Engineer: The target is an archaeal protein containing an RNA-binding PUA-like domain of the kind found in rRNA small subunit methyltransferase F. The site spans helices, strands and loops, and the binder is a 65-residue minibinder with two helices.

Target sequence, possibly a single domain: MMQHLKILNSKEQKNIRKLLKEEFGFEETLEYVFLINNKQRVYIINRDIERVDLETLRIDAMGLYFGTLEGGGLRLSIEGSQIIGPKANKNILEINDKQFELWLKGVDFEIETTLLGFVLVKYEKEFVGCGRIKNDVLMNFVPKARRLTVVNK

Starting binder: MSKYKKLLKKLFRVLMKSLKLLQRAKINFAESNKEIKKEYKKEEKEYKKLKKEVEKEGKKEEKKQ

In silico complex, binder last:
Amino acid sequence: MMQHLKILNSKEQKNIRKLLKEEFGFEETLEYVFLINNKQRVYIINRDIERVDLETLRIDAMGLYFGTLEGGGLRLSIEGSQIIGPKANKNILEINDKQFELWLKGVDFEIETTLLGFVLVKYEKEFVGCGRIKNDVLMNFVPKARRLTVVNK
Amino acid sequence: MSKYKKLLKKLFRVLMKSLKLLQRAKINFAESNKEIKKEYKKEEKEYKKLKKEVEKEGKKEEKKQ
């Protein structure tokens, strides 16, 4: 059985928009229905399905994983960073080729930055996820399925 | 550019294409997503193939250290 998803009400959607503004300076309108599961994972779907019973949307209509509410903030998925990043103006962290390799390996690494907290990680012209800066370390949240396997030496 | 770096760049491009297809497939409901979902599965298969190639080449690079 697929996990149960709750449709966010107006107040809950305002909170999502508030976090996006505070974290990433994103103020654009999002034309989605927001859903959340019991593990605070937020999903988005096209508003056009508002007349469809969610019970009939079981396995094939989960929506796109957008991010997770944690630590009083919103940690975006890779896909969420691609939606939010192009119109964000805050906490964007550009990484080079070597750092991108580490990023895909799921490796936390030191990075010189004045940024703190959740950041939108940008490689070349693409957003490749959301990370967290703490103590000059970029913490990685690349899903295990996307990570390159680290070779034991 | 080394073979490893070329493969890594190719993996990156396939990942970006796959993510765009996933966004279109998962945000939209309706039968029209059927073709998008098929293309997404194709790109995911290619991603997995490239991932294995990158990992194999990465092991060779680390053994040189």

Analyst: All structures and changes in binding here are computational predictions, unconfirmed by measurement.

Engineer: Each step mutates the running best, initially the starting binder. What does Y47E do?

Analyst: Predicted affinity falls sharply. On binder helix 2, Tyr47 rests against target Arg146 and hydrogen-bonds to its backbone. The variant has no reliable pose, but glutamate probably cannot replace the ring's reach and packing.

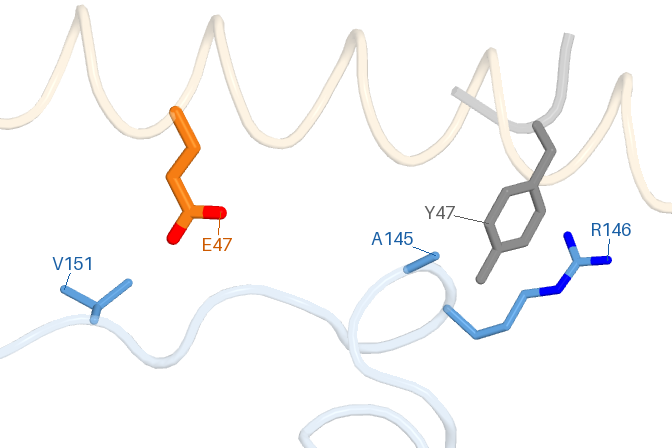
Y47E overlaid on the earlier pose near target Arg146, with the old side chain gray, the new one orange and target residues blue. These views use one predicted model apiece and draw its polar contacts as dashes; the description keeps to bonds found in a majority of the models.

Engineer: And F12W+N28I+E44D?

Analyst: It ranks far worse. Originally, binder Phe12 touches target Phe100, Tyr123 and Glu126, binder Asn28 hydrogen-bonds to target Asn46, and binder Glu44 forms a salt bridge with target Arg146. The new pose is uncertain, and no single mutation can be blamed.

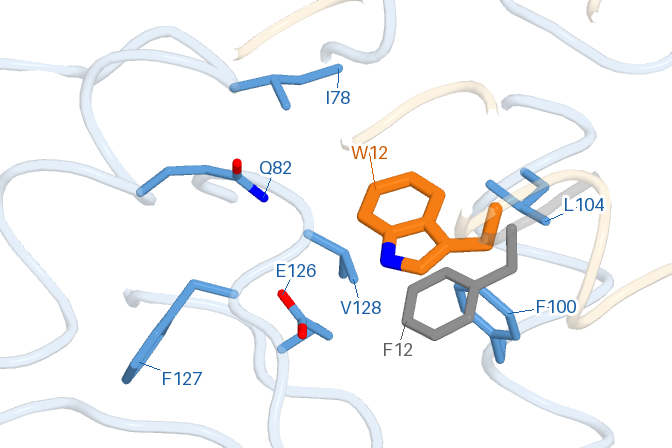
F12W with target Phe100, Leu104 and Glu126.

Engineer: What about K51E?

Analyst: The modelled interaction gets much weaker. Binder Lys51, on helix 2, lies against target Arg147 and Leu148, hydrogen-bonding to the former's backbone. The variant cannot be placed reliably, plausibly because glutamate cannot donate that bond.

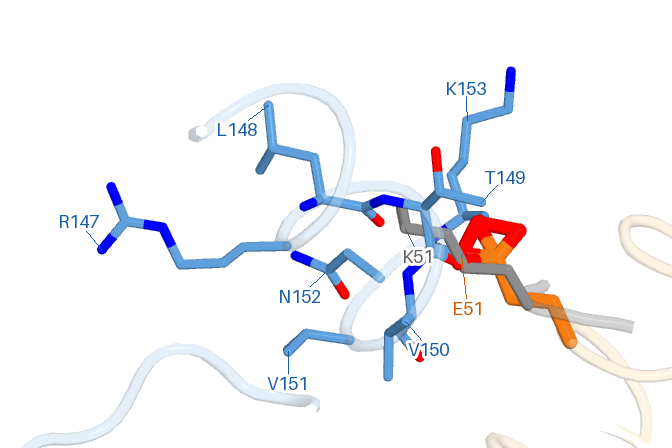
K51E with target Arg147, Leu148 and Thr149.

Engineer: How does L19D fare?

Analyst: Predicted affinity drops steeply. Binder Leu19, on helix 1, meets target Ile78, Glu79 and Gln82. No dependable pose emerges, but aspartate would likely be repelled by that glutamate.

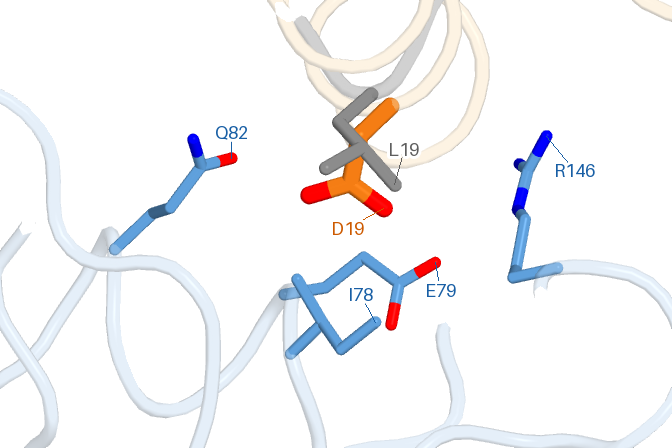
L19D overlaid on the earlier pose near target Ile78, Glu79 and Gln82.

Engineer: And L15F?

Analyst: It ranks worse. Binder Leu15, on helix 1, leans on target Arg146. A rigid ring may fit poorly there, though the variant's placement is uncertain.

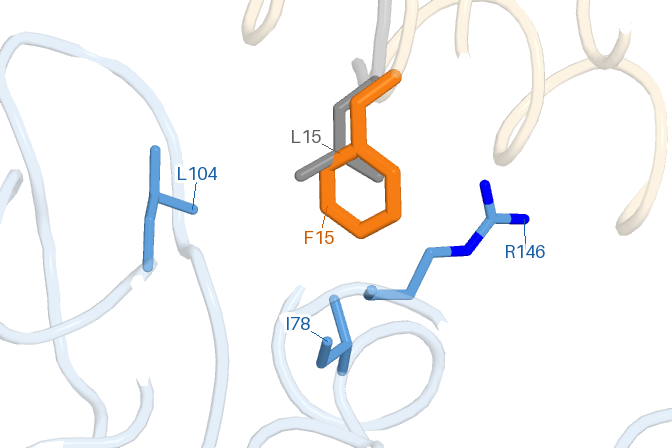
L15F with target Ile78, Leu104 and Arg146.

Engineer: What does K51Q do?

Analyst: Predicted affinity rises, making this the running best. Where lysine bonds to the backbone of target Arg147, binder Gln51 also reaches the backbones of target Ala145 and Arg146. Its amide both donates and accepts hydrogen bonds, which probably suits this stretch. Binder Leu11 also gains contact with target Leu148.

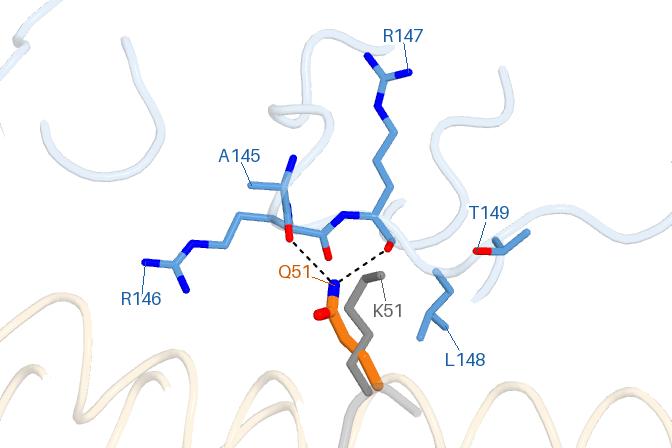
K51Q with target Ala145, Arg146 and Arg147.

Engineer: What about F12Y+I27V+E55D?

Analyst: It ranks about the same and is not kept. Binder Tyr12 adds a hydrogen bond to target Tyr123's backbone, and binder Val27 retains its neighbours while bonding backbone to backbone with target Asn46. Binder Asp55 holds target Thr149 but loses Leu148. Gains and losses may cancel.

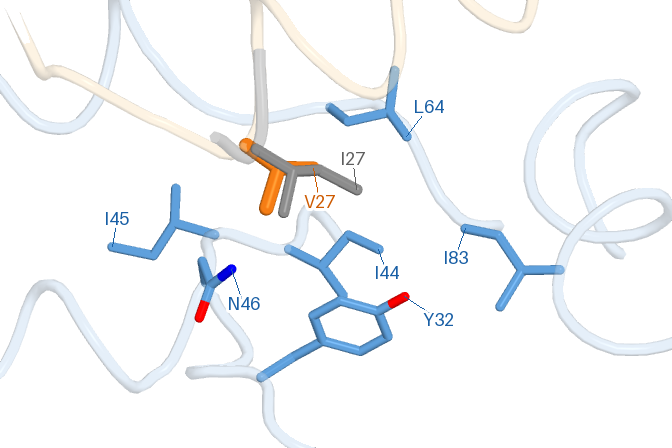
I27V with target Tyr32, Ile44, Asn46 and Leu64.

Engineer: And I27Y?

Analyst: The modelled interaction gets weaker. Binder Ile27 ends helix 1 against target Tyr32, Ile44, Asn46 and Leu64. Tyrosine trades target Ile44 for Ile45, suggesting that the ring sits less comfortably in this largely hydrophobic patch.

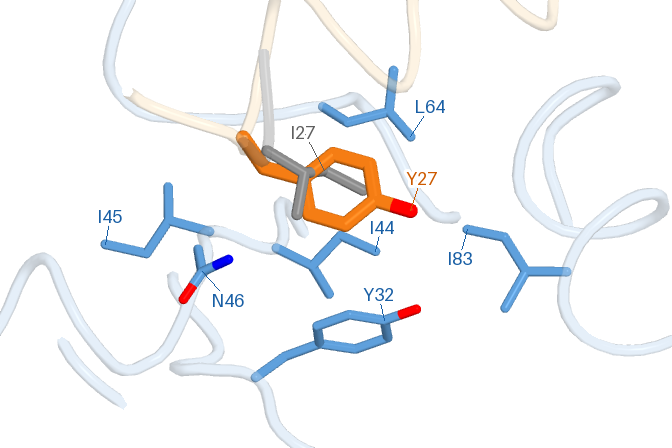
I27Y with target Tyr32, Ile44, Ile45 and Leu64.

Engineer: How does Q23T fare?

Analyst: Predicted affinity holds about level, so the running best stays. Threonine keeps binder Gln23's contact with target Leu64 but loses its hydrogen bond to target Gln82, which apparently contributes little.

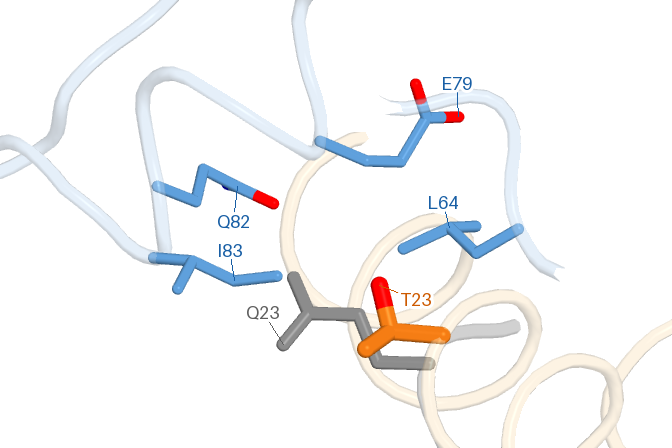
Q23T with target Leu64 and Gln82.

Engineer: What about K26L?

Analyst: That step ranks worse. Near the end of binder helix 1, both side chains touch target Gly63 and Leu64, so the contacts do not explain the difference.

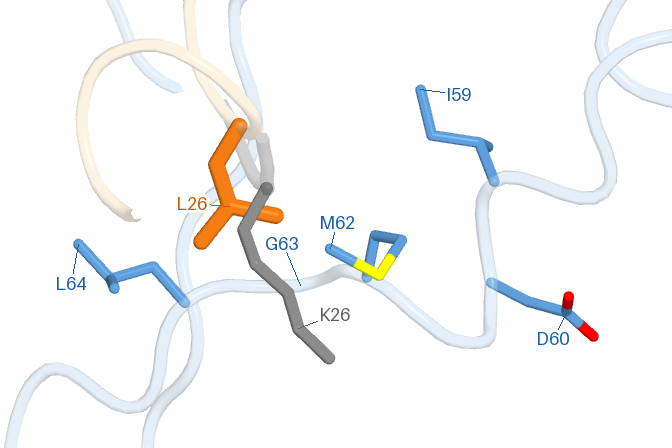
K26L with target Asp60, Gly63 and Leu64.

Engineer: And K37G?

Analyst: The modelled interaction is essentially unchanged, and the mutation is dropped. Neither residue at this position on binder helix 2 engages the target consistently.

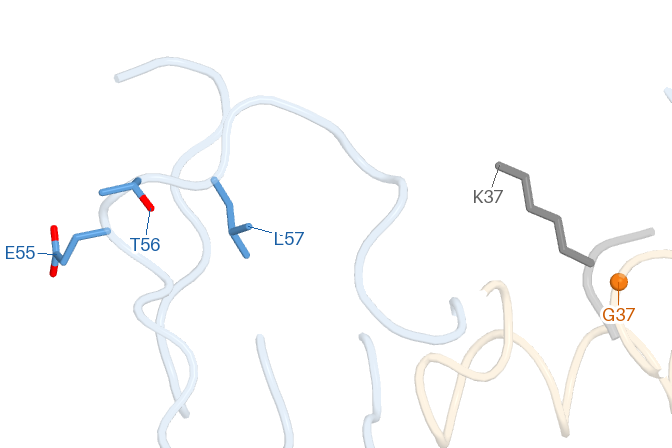
K37G with target Glu55, Thr56 and Leu57.

Engineer: What does F12Y+L19A+E62A do?

Analyst: The modelled interaction gets stronger, and all three mutations carry forward. Binder Tyr12 keeps phenylalanine's partners, adds target Glu124 and Val128, and hydrogen-bonds to target Tyr123's backbone. Binder Ala19 retains target Glu79 but gives up Gln82, while binder position 62 only grazes the target before and after.

Nearby, binder Met16, Lys20 and Gln23 gain contact with target Val128, Gln82 and Ile83, respectively, though binder Glu44 and Gln51 lose their bonds to target Arg146. Helix 1 may settle more snugly, but no mutation earns the credit alone.

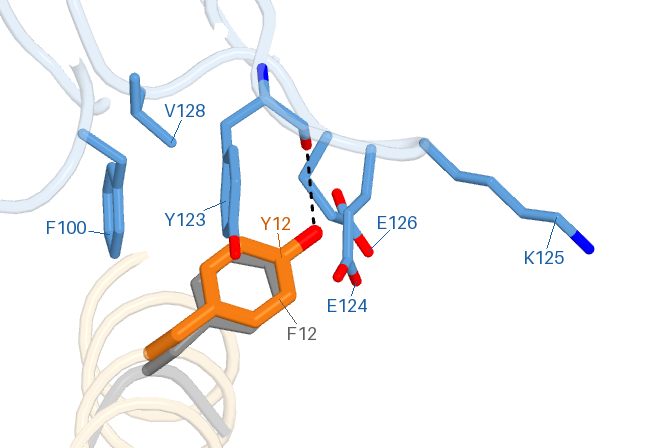
F12Y with target Phe100, Tyr123, Glu124 and Val128.

Engineer: How about L11I+I27M+Q51E?

Analyst: It ranks far worse. In the running best, binder Leu11 touches target Leu148, binder Ile27 occupies the hydrophobic patch, and binder Gln51 bonds to the backbones of target Ala145 and Arg147. The variant has no trustworthy pose. Losing a donor at binder position 51 echoes K51E, although the other mutations may contribute.

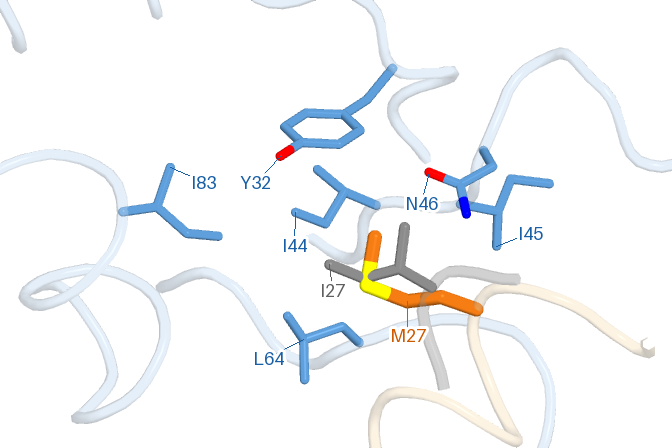
I27M with target Tyr32, Ile44, Asn46 and Leu64.

Engineer: And K9R+L22F+I27V?

Analyst: Predicted affinity falls a long way. Arginine keeps binder Lys9's salt bridge to target Glu124, but loses the bridge to target Asp97 and the hydrogen bond to target Tyr123. Binder Phe22 leaves target Glu79 for Tyr32, Ile44 and Ile45, while binder Val27 loses steady contact. The ring may displace it from that patch.

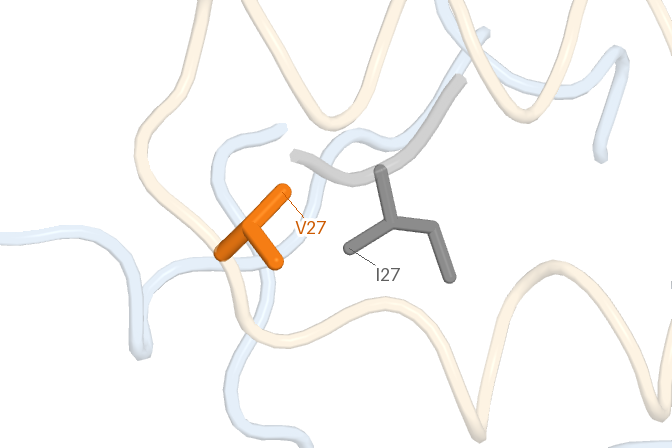
I27V, with the old binder overlaid on the new pose and no target residue near enough to draw.

Engineer: What about N28Y?

Analyst: The ranking hardly moves, so the running best stands. In the binder's loop, tyrosine replaces a hydrogen bond to target Asn46 with packing, and binder Met16 gains a backbone hydrogen bond to target Gln82. The exchange seems roughly even.

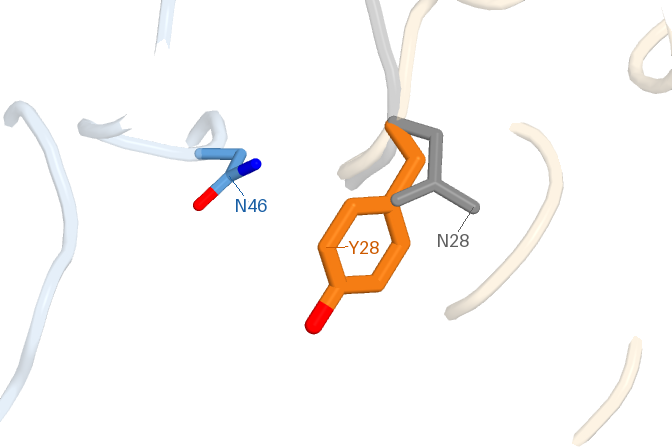
N28Y with target Asn46.

Engineer: And L22F alone?

Analyst: The modelled interaction becomes far weaker. Both residues touch target Leu64 and Glu79, though binder Lys20 loses target Gln82. That hardly explains so large a drop, but the ring's bulk may disturb how helix 1 sits.

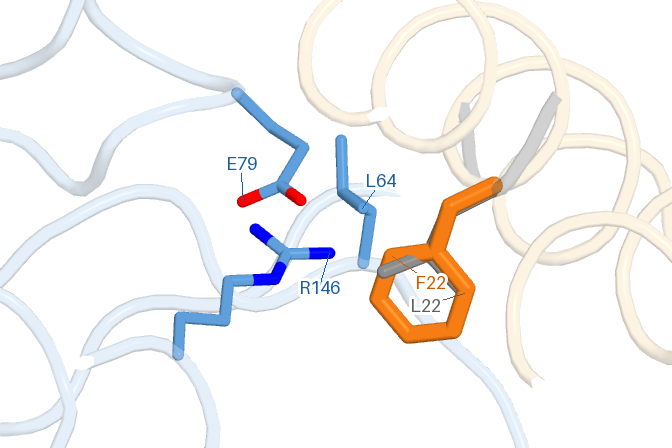
L22F with target Leu64, Glu79 and Arg146.

Engineer: How does F29P fare?

Analyst: It ranks better and becomes the running best. Binder Phe29 lies against target Leu57 and Met62, whereas proline only brushes the leucine. Contacts do not explain the gain; proline may stiffen the loop between the binder's helices.

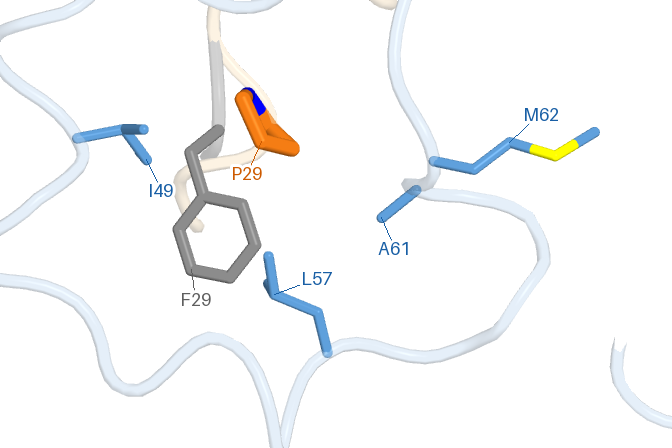
F29P with target Leu57 and Met62.

Engineer: Which design is best overall?

Analyst: The one carrying F12Y+L19A+F29P+K51Q+E62A. It ranks far better than the start, and its interface is predicted with confidence.

Final binder: MSKYKKLLKKLYRVLMKSAKLLQRAKINPAESNKEIKKEYKKEEKEYKKLQKEVEKEGKKEAKKQ

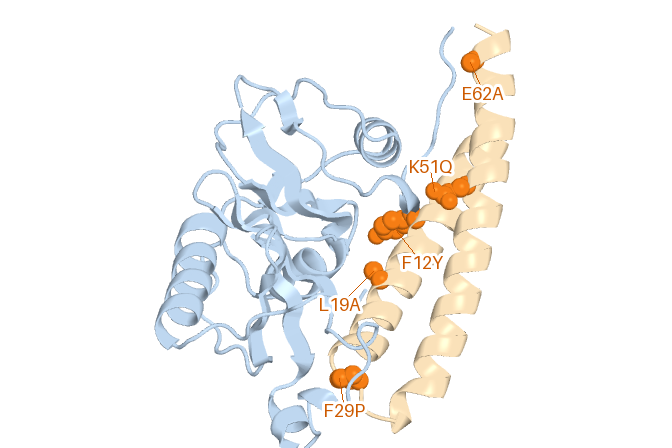
The final complex, with the target pale blue, the binder pale orange and side chains that differ from the start as orange spheres.

Engineer: What does this target want from a binder?

Analyst: On binder helix 1, the predictions favor Lys9 between target Asp97 and Glu124, and a ring at position 12 against target Phe100 and Tyr123. Tyrosine there is favored together with alanines at binder positions 19 and 62. Aliphatic side chains suit binder positions 15, 22 and 27: leucine against target Arg146, leucine against target Leu64, and isoleucine beside target Tyr32 and Ile44. In the binder, lysine is preferred to leucine at 26, and proline to phenylalanine at 29.

On binder helix 2, they favor Tyr47 and Gln51, which hydrogen-bond to the target backbone around Arg146. Binder positions 23, 28 and 37 tolerate the substitutions tried. The predictions argue against acidic side chains at binder positions 19, 47 and 51, and against aromatic rings at 15, 22 and 27.